Researcher: The target is a hemerythrin-like domain-containing protein from Ignavibacteriota, and the binder is a nanobody.

Target sequence: MSFINWNEKTTVAVEKIDSQHKTMVDIVNDLYESHSIYSKERIIEILHGLLEDLKFHFFTEEDYMKKYKFPGYISHKLEHDRFIRNFIDYIVKLESGDKEFDIDFLNSFRNWFINHLELNDKKCAIFIKEKEEECA

Starting nanobody: QVQLQESGGGLVQAGGSLRLSCAASGNKIILYDMGWYRQAPGKEREFVAGIEFPRTDYADSVKGRFTISRDNAKNTVYLQMNSLKPEDTAVYYCAARVYKDEPQYWGQGTQVTVSS

Backbone model:
């Protein structure tokens, strides 16, 4: 059983969004399973990549929300910005040696990710599909 | 903590092109919002171009002529400057910050001179 289970319940049926989600899930599952054998430098490298994937994913969602005037855009963007800021802060502390990598970070990421997906991303994806059918 | 070193400036004829580079050390540029600013003699430093990945932004005076880009593997940010005008003459500075409300880290600048 994977740390984050990827299945039909985690998909939102918007291919671009689902692909981005799957990429990030694979990275986080790899860190969970293999962090004890990775060097600190390798973990930080992986976290840099995950940060970029997350930024691009949030941009994708926000761009759709703006384009189609999704009513929850502002609150959605604020949640995205806060998570990114906290993620950067964590990486900076790892690089300086002020923090050591621990599993609590991965648990926090998983909890945030699943919750965000269930409460926000699925609603946004339904809205996107409806609007794209109207405009196509 | 990040250190920035600009290069690629020089003298160029109007209508010509230059590519500025900003090599970063100390930290990875993917942690920062990166930008280019310029200062002509006797004027205030002004925004030219920025990356808040994946978004880019440009001053109106350079839109369509300048392109900001980055190479994460080389930890370097670029400013491609095309169709240069004498008004583009300035010292160009690379800048970095973690987030909008935090102080910027600055390079030492590189001179660009566009002759008519």
């Amino acid at each position: 059983m994977s740390f984050i289970n990827w299945n039909e319940k985690t998909t939102v049926a918007v291919e671009k969004i689902d692909s981005q989600h799957k990429t990030m899930v694979d990275i986080v599952n790899d860190l969970y399973e293999s962090h004890s054998i990775y060097s600190k430098e390798r973990i930080i490298e992986i976290l840099h990549g995950l940060l970029e994937d997350l930024k691009f994913h949030f941009f994708t969602e926000e761009d759709y929300m703006k384009k189609y005037k999704f009513p929850g855009y502002i609150s959605h963007k604020l949640e995205h910005d806060r998570f990114i800021r906290n993620f950067i802060d964590y990486i900076v502390k790892l690089e300086s040696g002020d923090k050591e990598f621990d599993i609590d970070f991965l648990n926090s990421f998983r909890n945030w990710f699943i919750n965000h997906l269930e409460l926000n991303d699925k609603k946004c994806a339904i809205f996107i599909k409806e609007k794209e059918e109207e405009c196509a | 903590q990040v250190q920035l070193q600009e290069s690629g400036g020089g003298l160029v004829q109007a209508g010509g092109s230059l590519r500025l580079s900003c090599a970063a050390s100390g930290n990875k540029i993917i942690l920062y919002d990166m930008g280019w600013y310029r200062q002509a003699p006797g004027k205030e430093r002004e925004f030219v171009a920025g990356i808040e990945f994946p978004r880019t932004d440009y001053a109106d005076s350079v839109k369509g002529r300048f392109t900001i880009s980055r190479d994460n593997a080389k930890n370097t940010v670029y400013l491609q400057m095309n169709s240069l005008k004498p008004e583009d003459t300035a010292v160009y500075y690379c800048a970095a910050r973690v987030y909008k409300d935090e102080p910027q880290y600055w390079g030492q600048g590189t001179q660009v001179t566009v002759s008519s």

What is the site like?

Modeller: It lies on helices and mixes hydrophobic residues, including Phe56, Phe59, Ile88 and Ile91, with polar ones such as His48, Glu52, Lys55, Glu62 and Arg85. Numbering is sequential along each chain, without an antibody scheme. All structures and binding effects here are computed, not measured.

Researcher: What does N27D in the nanobody's CDR1 do, paired with P54R in CDR2?

Modeller: The pair is predicted to impair binding severely. In the parent sequence, our best design so far, Asn27 grazes the target's Glu95 and Pro54 rests against its Phe56 and Phe59. The mutant has no reliable pose, and the two effects cannot be separated.

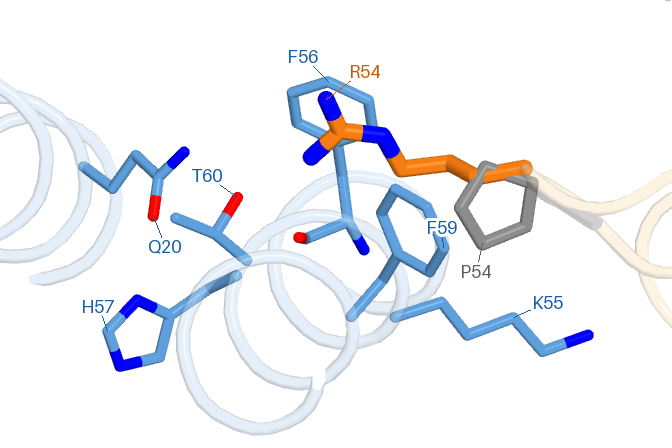
P54R, overlaid on the parent's pose near Phe56 and Phe59, with the old side chain gray, the new one orange and target residues blue. These views use one predicted model apiece and draw its polar contacts as dashes; the discussion ignores those that don't recur across predictions.

Researcher: And Q104L, in CDR3?

Modeller: Predicted binding hardly moves, so the parent stays. Neither side chain makes lasting target contact. Elsewhere, binder Val98 reaches target Ile88, while binder Ile30 loses its backbone hydrogen bond to target Lys55.

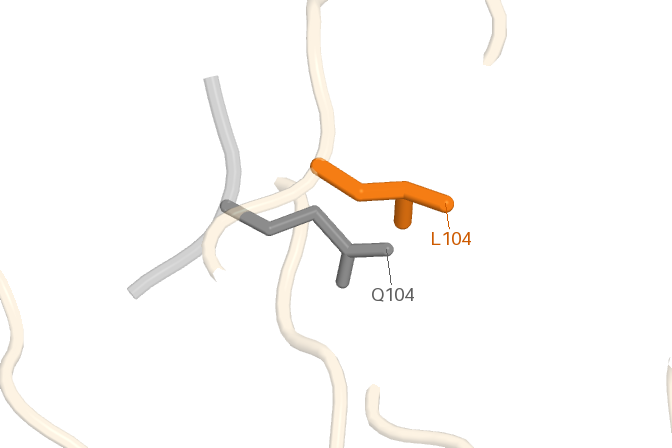
Q104L, with no target residue close enough to draw.

Researcher: What about L31F in CDR1?

Modeller: It is predicted to impair binding. Leucine touches the target's Ile91, whereas phenylalanine also reaches Leu51, Ile88 and Val92, and binder Lys28 gains a salt bridge to target Glu95. These added contacts do not explain the setback, and we keep leucine.

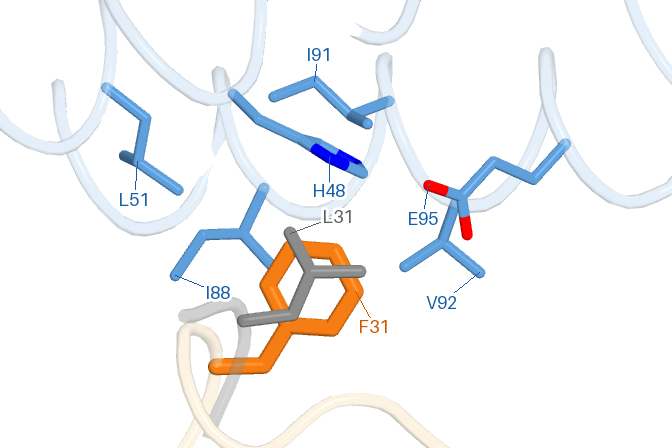
L31F beside target Leu51, Ile88, Ile91 and Val92.

Researcher: How does N27D fare alone?

Modeller: Binding is predicted to stay much the same, and the change is not kept. Aspartate puts a negative charge near the target's Glu95, which asparagine only brushed, at little apparent cost. This points to P54R as the likely problem in the earlier pair.

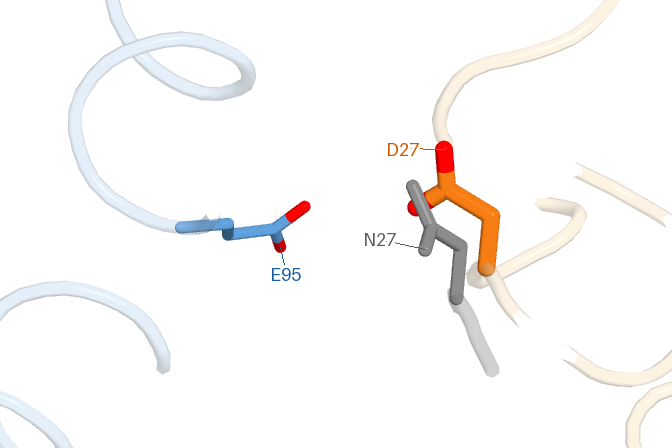
N27D beside target Glu95.

Researcher: What happens with F53M in CDR2?

Modeller: We keep the parent, as this is predicted to impair binding drastically. Phe53 lies against the target's Glu52, Lys55 and Phe56, and methionine yields no trustworthy pose. A flexible chain may be a poor substitute for a flat, rigid ring here.

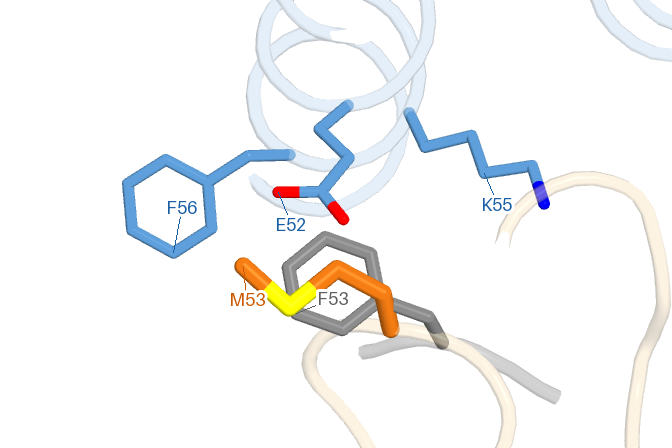
F53M with target Glu52, Lys55 and Phe56.

Researcher: And Y99F in CDR3?

Modeller: This is predicted to improve binding, and the mutant becomes the parent. Tyrosine leans on the target's Arg85. Phenylalanine keeps that contact, adds Asp81 and Ile84, and hydrogen-bonds to Arg85 through the backbone. Without its hydroxyl, the ring may settle more easily against the helix, even though binder Lys100 now approaches the like-charged target Lys77.

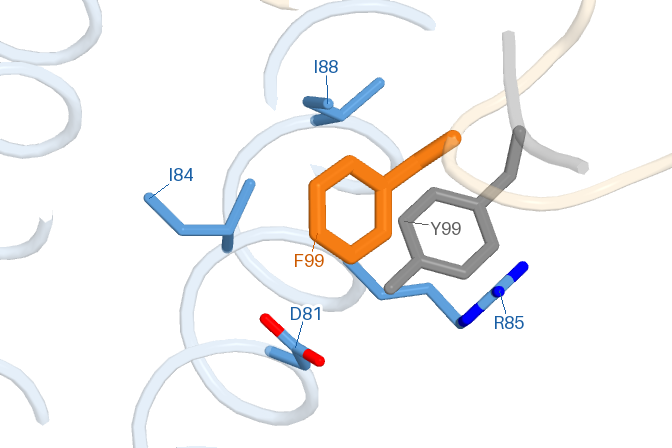
Y99F among target Asp81, Ile84, Arg85 and Ile88.

Researcher: What of F53Y together with V98L in CDR3?

Modeller: Both carry forward, because together they are predicted to improve binding. Tyr53 preserves the ring's contacts with target Glu52, Lys55 and Phe56, and Leu98 just reaches target Ile88, where valine had no steady contact. Binder Asn27 gains a hydrogen bond to Glu95, Lys100 no longer crowds Lys77, and Phe99 lets go of Asp81 and Ile84. Neither change can be credited alone.

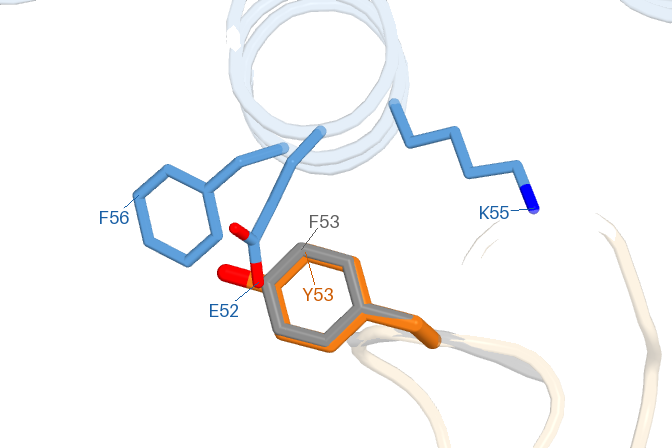
F53Y with target Glu52, Lys55 and Phe56.

Researcher: Suppose we combine P54Y and F99Y?

Modeller: That is predicted to impair binding greatly, and both are dropped. In the parent, Pro54 meets target Phe56 and Phe59, while Phe99 meets Arg85 and Ile88. No dependable pose emerges for the mutant, so its contacts cannot tell us why.

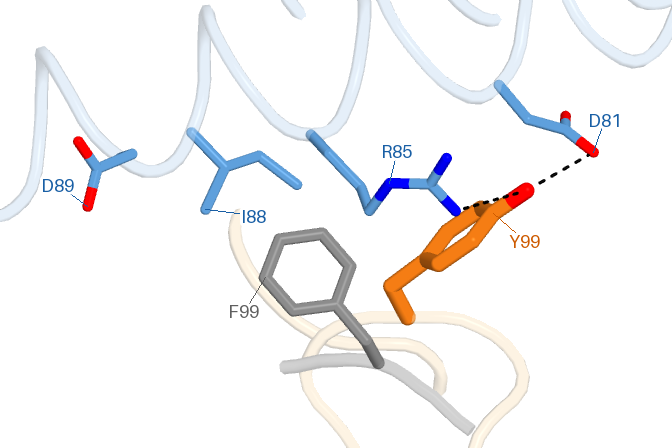
F99Y near target Asp81, Arg85, Ile88 and Asp89.

Researcher: What does I30K do in CDR1?

Modeller: Lysine is predicted to impair binding, so isoleucine stays. Ile30 sits against target His48 and Glu52, with a backbone hydrogen bond to Lys55, but lysine merely skims His48. The salt bridge from framework Arg70 to Glu52 also goes, as do the Asn27 hydrogen bond and Lys28's contact with His48. Lys28 and Phe99 gain other contacts, yet the long, charged side chain seems to unseat this loop.

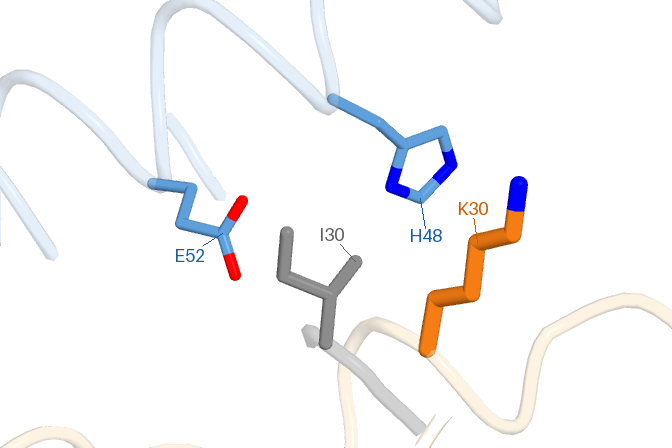
I30K beside target His48 and Glu52.

Researcher: And P54Y by itself?

Modeller: Alone, it is predicted to impair binding sharply, and we retain proline. Tyrosine still touches target Phe56 and Phe59, and binder Ile30 reaches Leu51, but the bridge from Arg70 to Glu52 is lost. Proline's compact ring and constrained backbone may hold CDR2 in a shape that larger residues cannot.

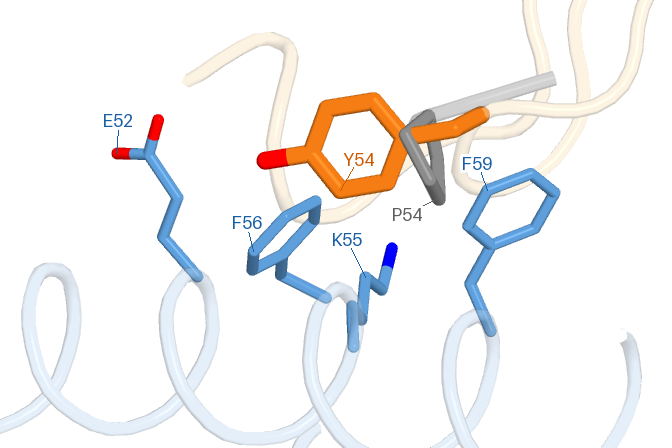
P54Y with target Glu52, Lys55, Phe56 and Phe59.

Researcher: How about Y53V with K100S in CDR3?

Modeller: The combination is predicted to impair binding heavily and is set aside. Valine keeps target Lys55 and Phe56 but misses Glu52, and binder Asp101 loses a salt bridge to target Arg85. Neither residue at 100 makes steady contact. Given the methionine result, the missing ring is a plausible cause, though it is not isolated here.

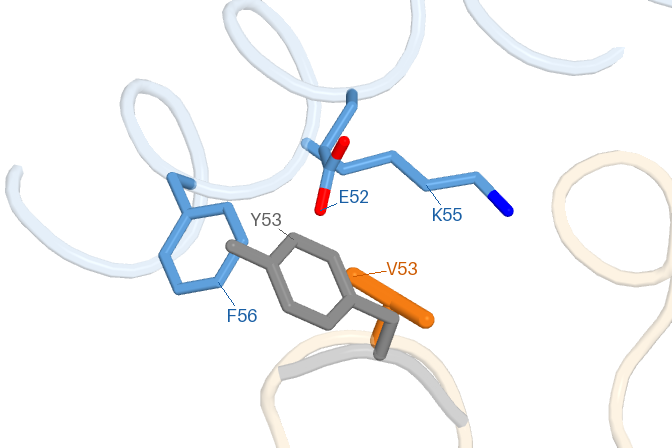
Y53V with target Glu52, Lys55 and Phe56.

Researcher: What about L31F alongside R55I in CDR2?

Modeller: These are predicted to impair binding, leaving the parent in place. Phe31 spreads beyond target Ile91 to neighbours including Leu51 and Val92, and binder Lys28 pairs with Glu95. Ile55 keeps target Phe59 and avoids arginine's proximity to Lys66 and Lys77, but gives up the salt bridge to Glu62. Tyr53 also loses Phe56, Phe99 loses Ile88, and Asn27 loses Glu95. Since L31F was unfavorable alone, the effect of R55I is unclear.

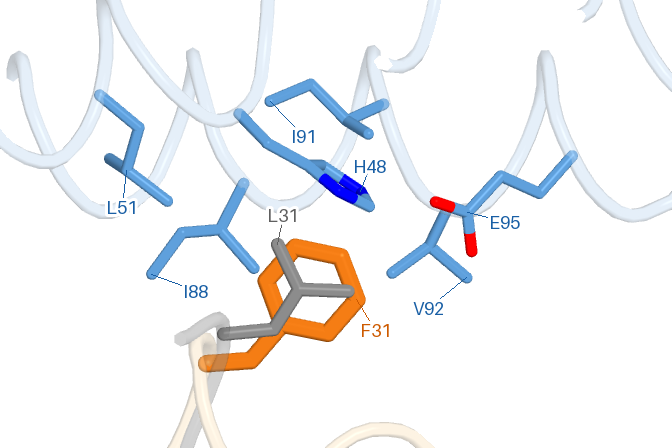
L31F among target His48, Leu51, Ile88, Ile91, Val92 and Glu95.

Researcher: And I30T?

Modeller: Threonine is predicted to improve binding, giving a new parent sequence. It retains the contact with target Glu52 and the backbone bond to Lys55, while simple packing on His48 becomes a hydrogen bond. It is short and branched like isoleucine, and its hydroxyl probably suits these polar neighbours better.

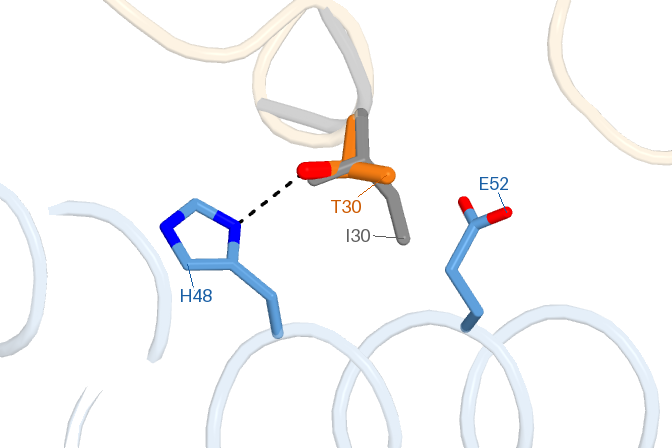
I30T beside target His48 and Glu52.

Researcher: What if L31F is paired with R55K?

Modeller: That mutant is predicted to impair binding markedly, and we pass over it. Phe31 adds target Leu51 and Val92 to leucine's current His48, Ile88 and Ile91. Binder Lys55 still touches Phe59 but, despite its charge, forms no bridge to Glu62. Tyr53 loses the target's Lys55, binder Glu102 loses its bridge to Arg85, and Lys100 nears Lys77, although Phe99 regains Asp81 and Ile84. Arginine's longer reach may matter, but L31F confounds the comparison.

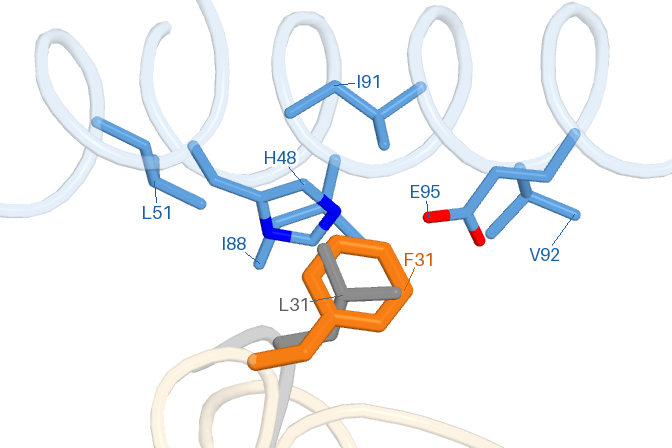
L31F with target His48, Leu51, Ile88, Ile91 and Val92.

Researcher: How does P54Y fare with Thr30 present?

Modeller: Here too it is predicted to impair binding severely, so proline remains. Where Pro54 nestles against target Phe56 and Phe59, tyrosine gives no credible pose, again suggesting a need for proline's shape.

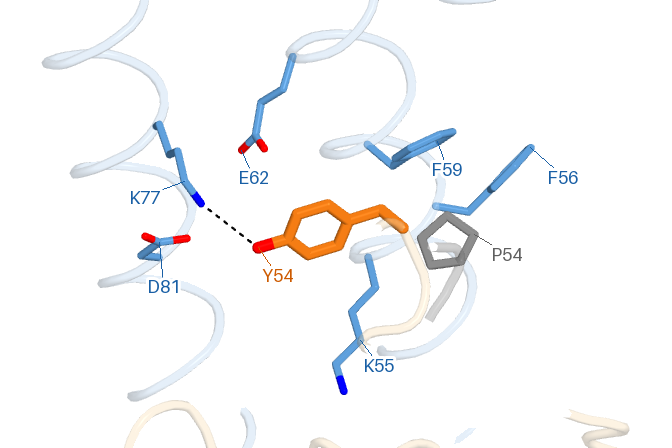
P54Y near target Lys55, Phe56, Phe59 and Glu62.

Researcher: And L31I?

Modeller: It is predicted to leave binding essentially unchanged, and is not adopted. Isoleucine holds only target Ile88, giving up His48 and Ile91. Taken with L31F, this suggests that aliphatic size matters more here than the extent of contact.

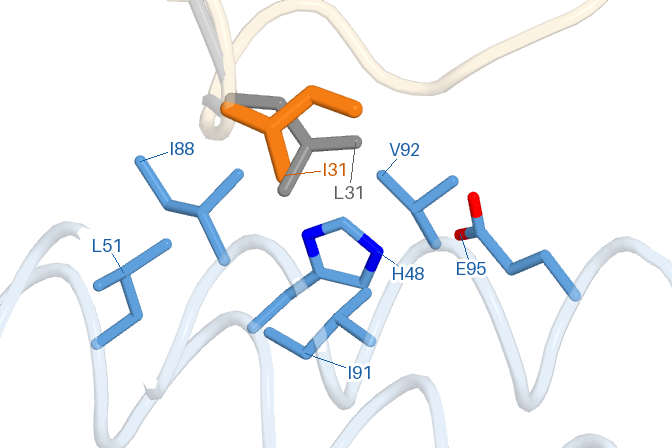
L31I near target His48, Ile88 and Ile91.

Researcher: Which design comes out best overall?

Modeller: The one carrying I30T, F53Y, V98L and Y99F. It is predicted to bind far better than the start, with a confidently modelled interface.

Its sequence: QVQLQESGGGLVQAGGSLRLSCAASGNKITLYDMGWYRQAPGKEREFVAGIEYPRTDYADSVKGRFTISRDNAKNTVYLQMNSLKPEDTAVYYCAARLFKDEPQYWGQGTQVTVSS

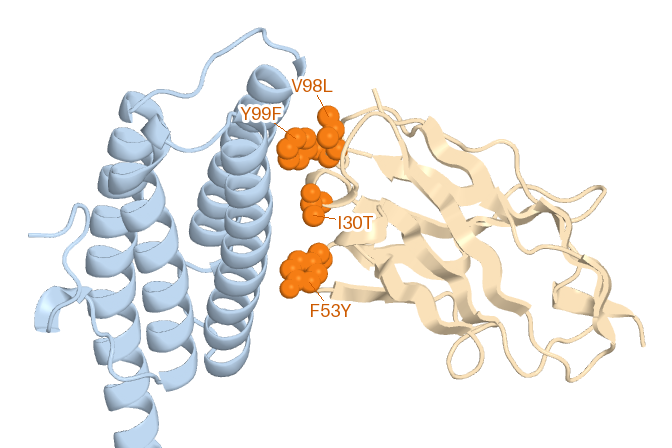
The final complex, with the target pale blue, the binder pale orange and the changed side chains as orange spheres.

Researcher: So what does this target want from a binder?

Modeller: In CDR2, the predictions favor an aromatic ring at 53 against target Glu52, Lys55 and Phe56, proline at 54 against Phe56 and Phe59, and probably arginine at 55 to reach Glu62. In CDR1, they favor threonine at 30, bonded to His48, and a medium aliphatic residue at 31 near Ile88.

In CDR3, phenylalanine is preferred to tyrosine at 99, beside target Arg85, which also pairs with binder Asp101 and Glu102. Framework Arg70 and Asn72 hold target Glu52, though none of these four supporting residues is varied. The predictions argue against replacing Pro54, removing the ring at 53, or placing lysine at 30 or phenylalanine at 31, however much extra surface that phenylalanine covers.